# Nanobody substitutions against a bacterial plasmid stabilization protein

The target is a bacterial plasmid stabilization protein: MNKLVLSPSFRKAYKKIVGKIPLLQEQIDSSIKLLEKDIYDVKLKTHKLSGDLLGCYACSCGYDCRIIFTVEENNNNQTILLITIGTHDEVY

The starting nanobody, numbered sequentially rather than by an antibody scheme, is: QVQLQESGGGLVQPGGSLRLSCAASGTTRSIPGAGWYRQAPGKERELVASIGILGFINYAESVEGRFTISRDNVKNTLYLQMNSLKPEDTAMYYCRDWWEGSWGQGTQVTVSS

The two are predicted to dock like this:
């Protein structure tokens, strides 16, 4: 199991998107569960980012929903820092 | 396999209160994210209240200020406290576990004089 760390910015962004689109919360929580298990699960569509977000990854958390995170490898385990979440336009 | 059982529904007068419970069995894990939903005759099932894996709570606009969702992770039970009930709240109420996508069988809430 990967170690998940939630940044203050992620907690704030999560509240914002769930407040606006409450039905998305279940899909977001499902994606967080999958990240804890395997960041490359096919449902997540995880990919590396470039430019201002170099060193970060993005995954899907529902329609037009993205989680931005970083990964640190520690032997057989990964530490995943959740940075932010939002719609495609909000996070890119 | 998770099984969910709702209870606490019934007939109540307008302005009254009910407390719904949703007990989970068939798992050793607490319910990390879940919601209460309702369906009135002839309508689609709608989200009433939710509590996510991070503890964030959301309410439908129609019930905000009157309903309170909570959970007891030791008892593996989700609650919905319903106050100031209105005839419009009449519906079958269901809980849903977001981890496995399980539904309960529902509990009827009827608000009428």

Every structure described here, and every gain, loss or lack of change in affinity, is estimated by computation rather than measured.

1. The first mutant is L54I+R96F, which reshapes a leucine in CDR2 and swaps a positive charge in CDR3 for an aromatic ring. Neither old residue has contacts to describe, because the starting design cannot be placed reliably on the target. Predicted affinity decreases, so the starting design remains the baseline. The mutant's placement is also uncertain, leaving no structural explanation.

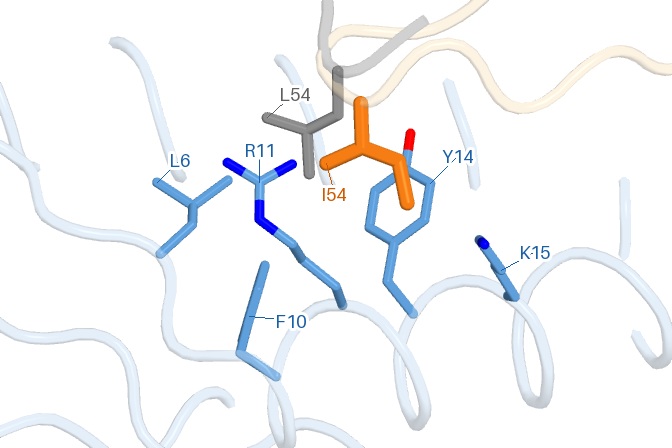
L54I, with the old side chain in gray, the new one in orange, and target residues Leu6, Phe10, Arg11, Tyr14 and Lys15 in blue. Here and below, any dashes link polar atoms that lie close in one sampled model; the description keeps to bonds found in a majority of the models.

2. S50F+F56I adds a ring at one CDR2 position and removes one at another, neither with an established partner. The pair is expected to reduce affinity and is dropped. No dependable binding mode emerges. Phenylalanine may be too bulky a replacement for serine, but the substitutions cannot be separated.

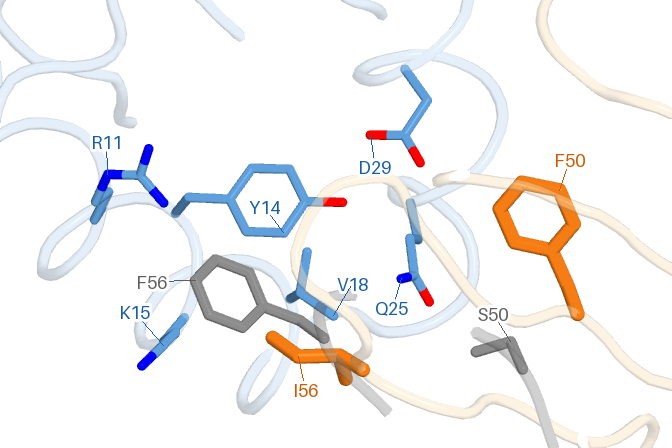
S50F+F56I with target residues Arg11, Tyr14, Lys15, Val18, Gln25 and Asp29.

3. L54F+W98Y makes the binder's Leu54 aromatic and gives Trp98, in CDR3, a smaller ring. Their contacts are unknown. Together the substitutions are predicted to be harmful, and the baseline stays. With the complex still unresolved, the loss cannot be traced to either position.

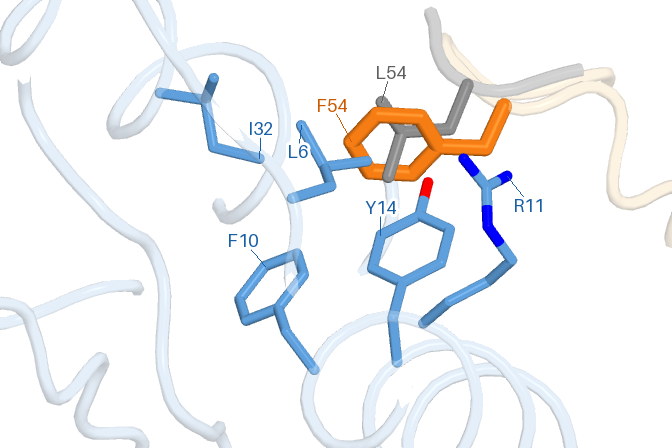
L54F with target residues Leu6, Phe10, Arg11, Tyr14 and Ile32.

4. F56L+W98H shrinks aromatic residues in CDR2 and CDR3, again without known contacts. Predicted affinity falls and the mutant is set aside. Losing hydrophobic surface could be the cost, though there is no trustworthy structure to check this against.

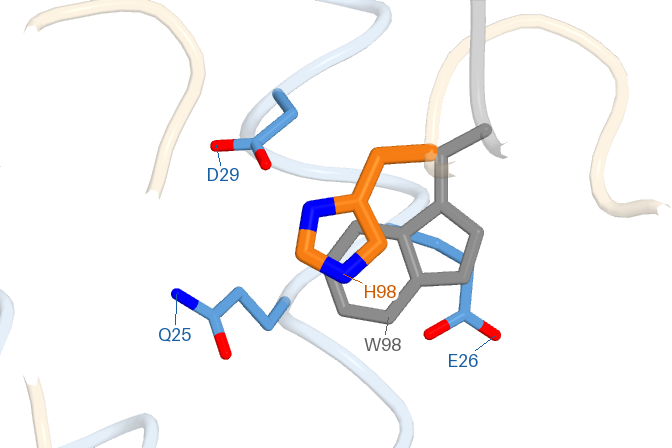
W98H with target residues Gln25, Glu26 and Asp29.

5. I53L+L54I exchanges neighboring CDR2 side chains whose partners are undefined. The swap is expected to reduce affinity and is not kept. The binder still has no settled position. Since its composition is unchanged, the loss presumably reflects shape: isoleucine branches closer to the backbone than leucine does.

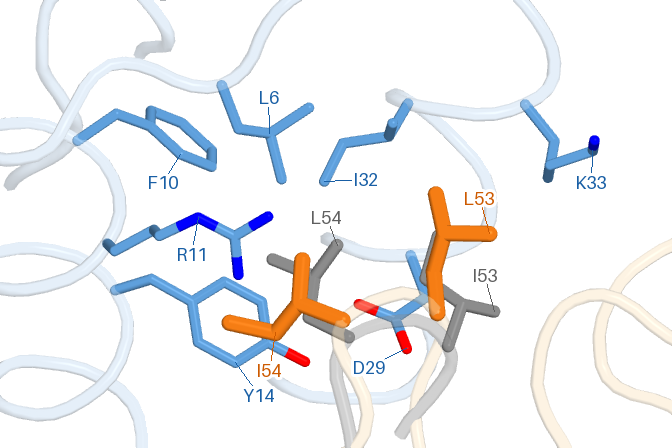
I53L+L54I with target residues including Leu6, Tyr14, Asp29, Ile32 and Lys33.

6. I53K+N58T puts a positive charge in place of the binder's hydrophobic Ile53 and shortens Asn58, both in CDR2 and both without assigned contacts. This is predicted to be harmful, so the baseline holds. The modelled placement is too doubtful to say why.

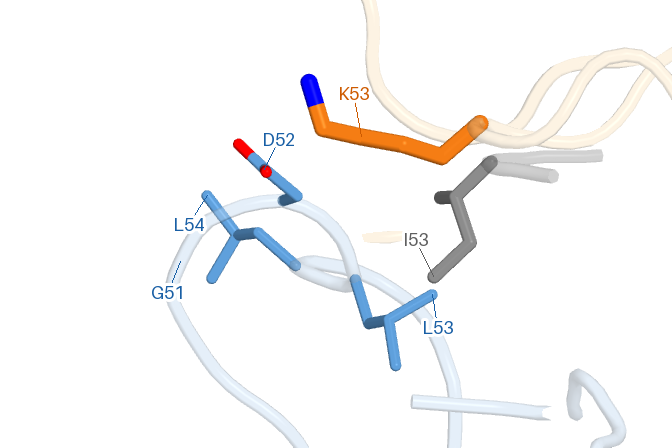
I53K, with the old binder laid onto the new pose, and target residues Gly51, Asp52, Leu53 and Leu54.

7. S50A+F56H removes the hydroxyl of the binder's Ser50 and replaces Phe56 with a more polar ring. What either old residue touches is unclear. Predicted affinity decreases and the pair is discarded. The mutant offers no reliable contacts to explain the result.

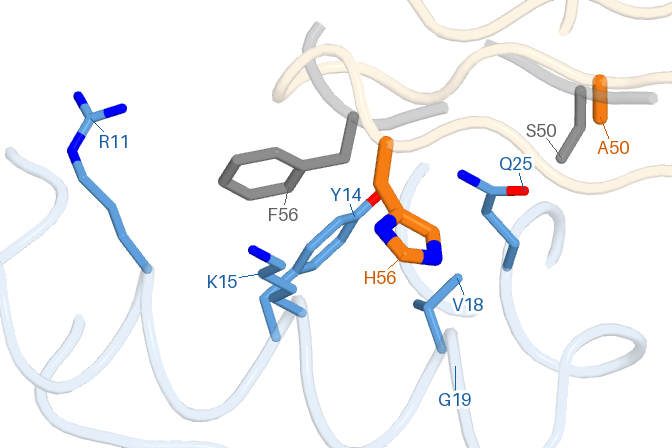
S50A+F56H with target residues including Arg11, Tyr14, Lys15, Val18 and Gln25.

8. R29S+F56V trims large side chains in CDR1 and CDR2, neither with a defined role. The pair is predicted to be harmless but brings no clear gain, so it is not adopted. The binding mode remains uncertain. Either these side chains contribute little here or the effects cancel.

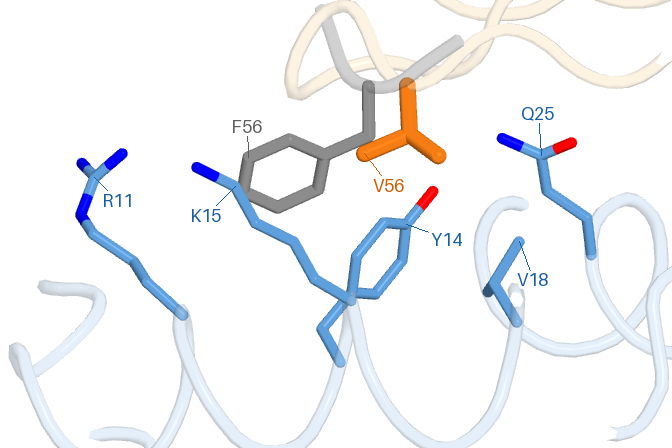
F56V with target residues Arg11, Tyr14, Lys15, Val18 and Gln25.

9. P32E replaces a rigid CDR1 proline, which has no established contact, with a flexible, negatively charged glutamate. Predicted affinity increases, and this mutant becomes the baseline. The nanobody now takes a well-defined position, with its Glu32 lying against target Lys33 in a salt bridge. That charge pair plausibly anchors the complex, although freeing the loop from proline may also help. CDR2 and CDR3 can now be seen meeting a largely helical face of the target.

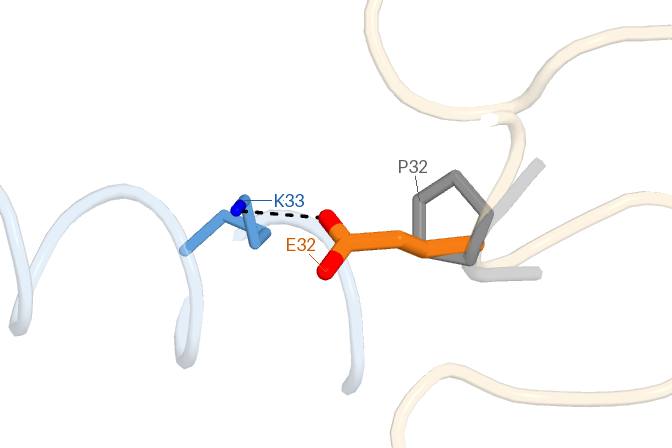
P32E with target residue Lys33.

10. L54W+R96L alters both a hydrophobic contact and a charged one. The binder's Leu54 rests against target Leu6 and Tyr14, while its Arg96 forms a salt bridge with target Glu26. The combination is expected to reduce affinity and is rejected. The binder can no longer be placed with confidence. Leucine cannot pair with an acid, and tryptophan may be too large for its patch, so either could be responsible.

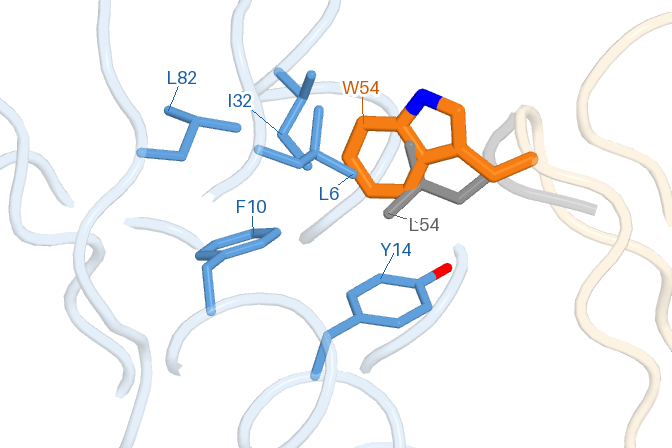
L54W with target residues Leu6, Phe10, Tyr14, Ile32 and Leu82.

11. G52D+F56N makes CDR2 more polar. Gly52 only grazes target Tyr14, Gln25 and Asp29. The binder's Phe56 lies across target Tyr14, Lys15 and Val18 and has a backbone hydrogen bond to Gln25. Predicted affinity decreases sharply, and the baseline is unchanged. The defined binding mode disappears. An aspartate at position 52 would put bulk and negative charge near target Asp29, a likely source of trouble, but the loss of the ring may also count.

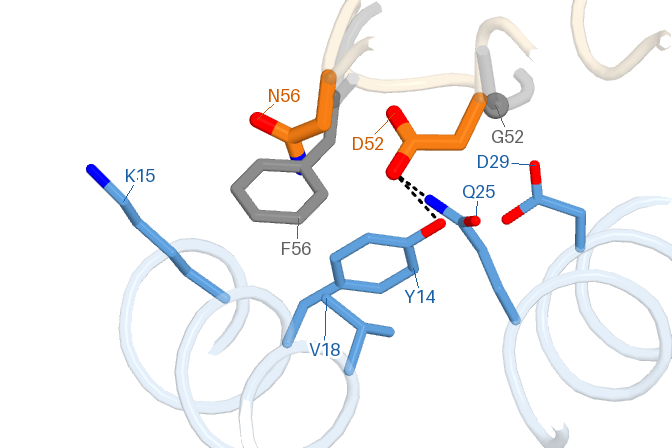
G52D+F56N with target residues Tyr14, Lys15, Val18, Gln25 and Asp29.

12. L54Y+W99Y installs tyrosine in place of Leu54, which touches target Leu6 and Tyr14, and of CDR3's Trp99, which touches target Lys33 and Leu34. Predicted affinity is about the same, so the baseline stays. The new Tyr54 contacts target Leu6 and Ile32 but not Tyr14, and the binder's Tyr99 finds no lasting partner. Position 54 seems to trade one contact for another, and the Trp99 contacts may be worth little.

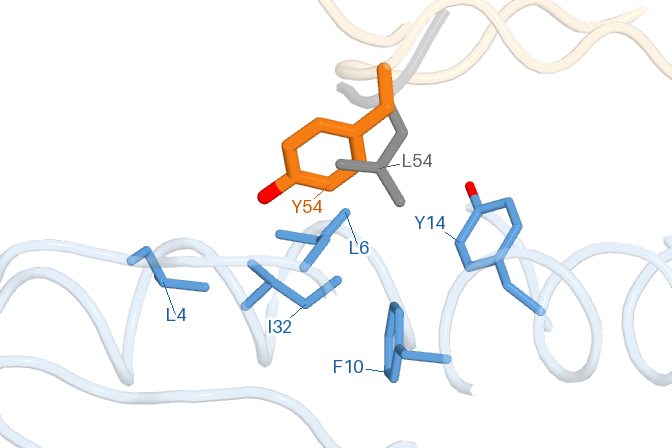
L54Y with target residues Leu4, Leu6, Phe10, Tyr14 and Ile32.

13. I53N+L54V changes adjacent hydrophobic residues in CDR2. Ile53 sits against target Asp29, Ile32 and Lys33, with a backbone hydrogen bond to Asp29, and the binder's Leu54 meets target Leu6 and Tyr14. The mutant is predicted to be harmful and is not kept. Its placement becomes unreliable. A polar asparagine and a shorter valine probably cover the target's nonpolar surface less well, though their separate shares are unknown.

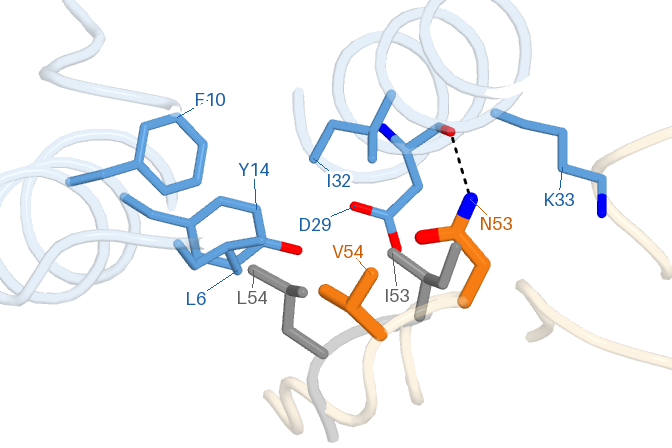
I53N+L54V with target residues Leu6, Phe10, Tyr14, Asp29, Ile32 and Lys33.

14. F56Y adds a hydroxyl to the binder ring that covers target Tyr14, Lys15 and Val18. The substitution is predicted to be neutral and is not carried forward. Tyr56 keeps the contacts with target Tyr14 and Lys15 and the backbone hydrogen bond to Gln25, but loses Val18. This suggests that neither the hydroxyl nor the Val18 contact matters much.

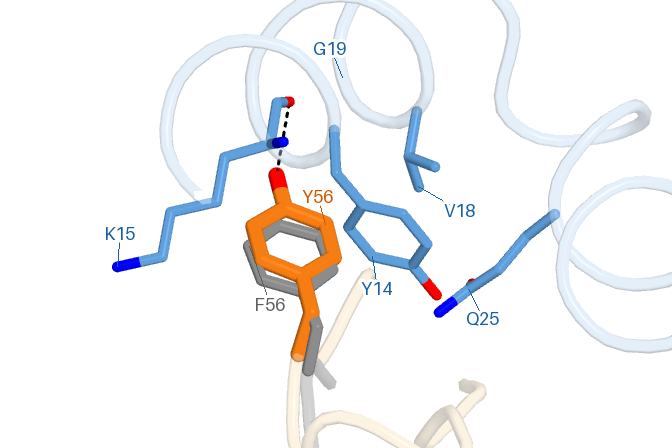
F56Y with target residues Tyr14, Lys15, Val18, Gly19 and Gln25.

15. F56V+W99L replaces aromatic residues with smaller aliphatic ones. Phe56 is the ring over target Tyr14, Lys15 and Val18, and the binder's Trp99 leans on target Lys33 and Leu34. The pair is expected to enhance affinity and becomes the new baseline. Val56 retains target Tyr14 and the backbone hydrogen bond to Gln25, while Leu99 retains target Lys33. The binder's Asn58 also gains a hydrogen bond to target Gln25. Smaller side chains may let the loops settle more favorably, but neither substitution can be credited alone. F56V was also part of the neutral mutant 8, where the binder lacked Glu32 and a defined position.

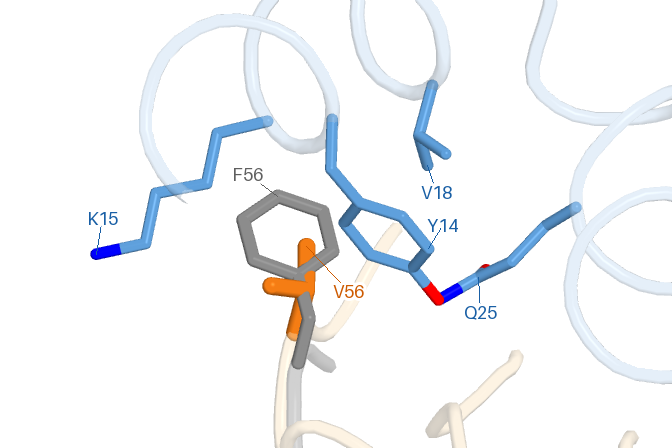
F56V with target residues Tyr14, Lys15, Val18 and Gln25.

16. I51T puts a smaller, polar residue at a CDR2 position that only brushes target Gln25. Predicted affinity decreases, so isoleucine stays. Thr51 makes the same marginal contact, and the interface does not explain the loss. This isoleucine commonly faces into a nanobody's core, so it may support the loop from behind.

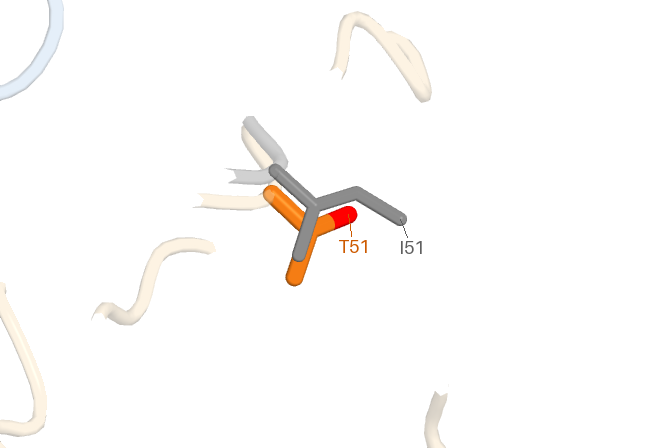
I51T, with no target residue close enough to be drawn.

17. L54F+V56D introduces a ring and a negative charge into CDR2. Leu54 contacts target Leu6 and Tyr14, and the binder's Val56 touches target Tyr14 and has the backbone hydrogen bond to Gln25. The combination is predicted to be helpful, and the baseline takes both substitutions. Phe54 spans target Leu6, Tyr14 and Ile32. Asp56 stays against target Tyr14 and forms a salt bridge with Arg11, although the backbone hydrogen bond is no longer seen. Fuller hydrophobic coverage and the added charge pair could both contribute. L54F also appeared in mutant 3, a reminder that a predicted loss for a pair does not rule out its members in another setting.

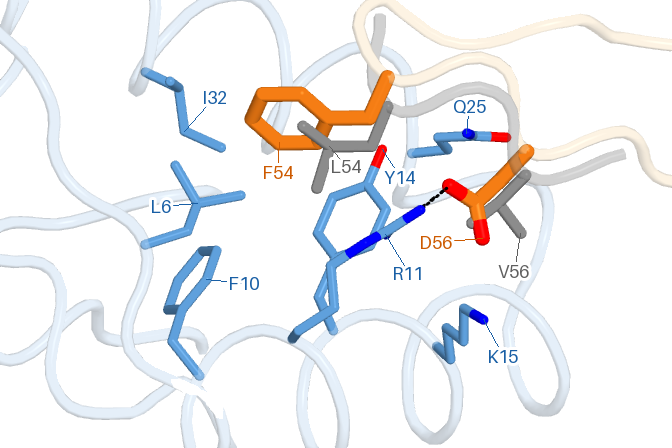
L54F+V56D with target residues including Leu6, Arg11, Tyr14, Gln25 and Ile32.

18. R96K+L99T changes CDR3, where Arg96 pairs with target Glu26 and Leu99 touches target Lys33. Predicted affinity increases, making this mutant the baseline. Lys96 preserves the close contact and salt bridge with target Glu26, while Thr99 has no consistent contact. In CDR2, Asp56 recovers the backbone hydrogen bond to target Gln25, and Ile53 loses touch with target Lys33. A small shift in how the binder sits may account for the gain, and a polar threonine may suit an exposed position. The contacts do not settle which substitution matters more.

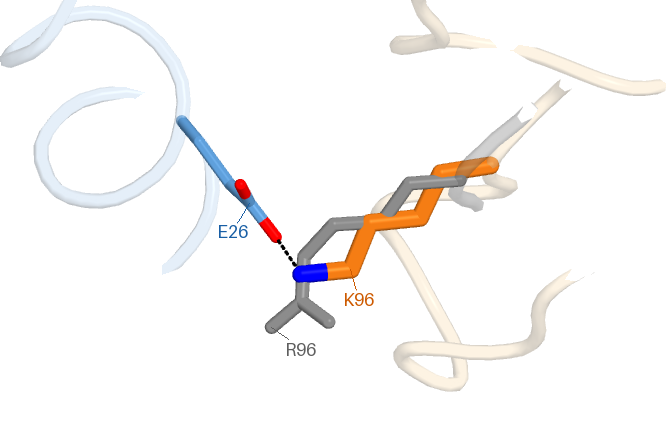
R96K with target residue Glu26.

19. F54L restores the original leucine in place of the ring that touches target Leu6, Tyr14 and Ile32. This single substitution is expected to reduce affinity greatly, so Phe54 stays. Leu54 keeps target Leu6 and Tyr14 but does not reach Ile32. The binder's Asp56 also loses its salt bridge with target Arg11, and a new hydrogen bond from framework Tyr37 to target Glu26 evidently does not compensate. In this background, the ring appears both to cover the hydrophobic patch and to hold CDR2 where Asp56 can reach its partner.

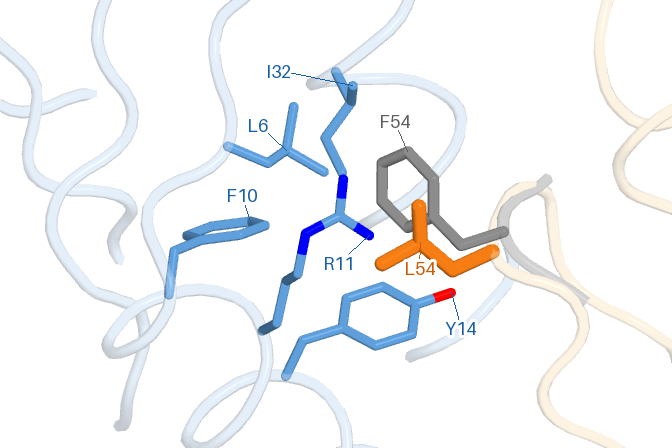
F54L with target residues Leu6, Phe10, Arg11, Tyr14 and Ile32.

The best design overall is mutant 18, which carries P32E+L54F+F56D+R96K+W99T relative to the start. Its predicted affinity is far higher than the starting design's, and its interface is modelled with confidence.

Its sequence is: QVQLQESGGGLVQPGGSLRLSCAASGTTRSIEGAGWYRQAPGKERELVASIGIFGDINYAESVEGRFTISRDNVKNTLYLQMNSLKPEDTAMYYCKDWTEGSWGQGTQVTVSS

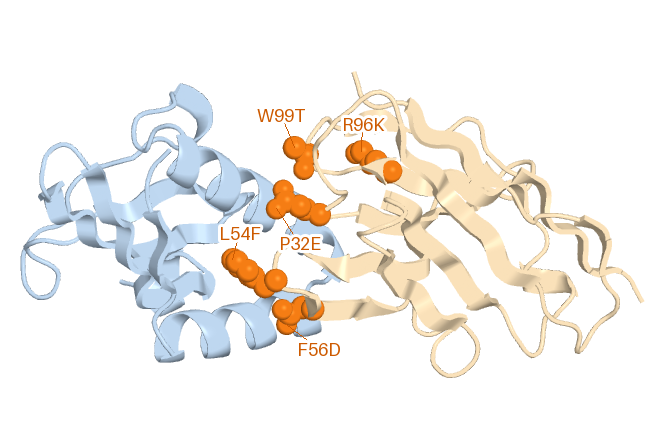
The whole final complex, with the target in pale blue, the binder in pale orange, and the side chains that differ from the start as orange spheres.

For this target, the predictions favor a hydrophobic center in CDR2 with complementary charges around it. At the center, the binder's Phe54 covers target Leu6, Tyr14 and Ile32, and it is strongly preferred over leucine in the final background. Beside it, Ile53 lies against target Asp29 and Ile32 and has a backbone hydrogen bond to Asp29.

The favored charges are glutamate at binder position 32 for target Lys33, aspartate at 56 for target Arg11, and lysine at 96 for target Glu26. Glu32 has the cleanest evidence, since it was introduced alone. Target Gln25 is a hub for hydrogen bonds, made with the binder's Ser50 and Asn58 and, through the backbone, Asp56. The rest of the modelled interface comes from the binder's Trp98 against target Gln25, Glu26 and Asp29, its Asn58 against target Pro22, and its framework Leu47 against target Leu23. Neither position 56 nor position 99 appears to need a large aromatic side chain.

In the binder, the predictions argue most directly against shrinking Phe54 to leucine or changing Ile51 to threonine. More tentatively, because these were tested only in pairs, they disfavor an acid at Gly52, a polar or charged residue at Ile53, tryptophan at 54, loss of the positive charge at 96, and replacement of Ser50 or Trp98.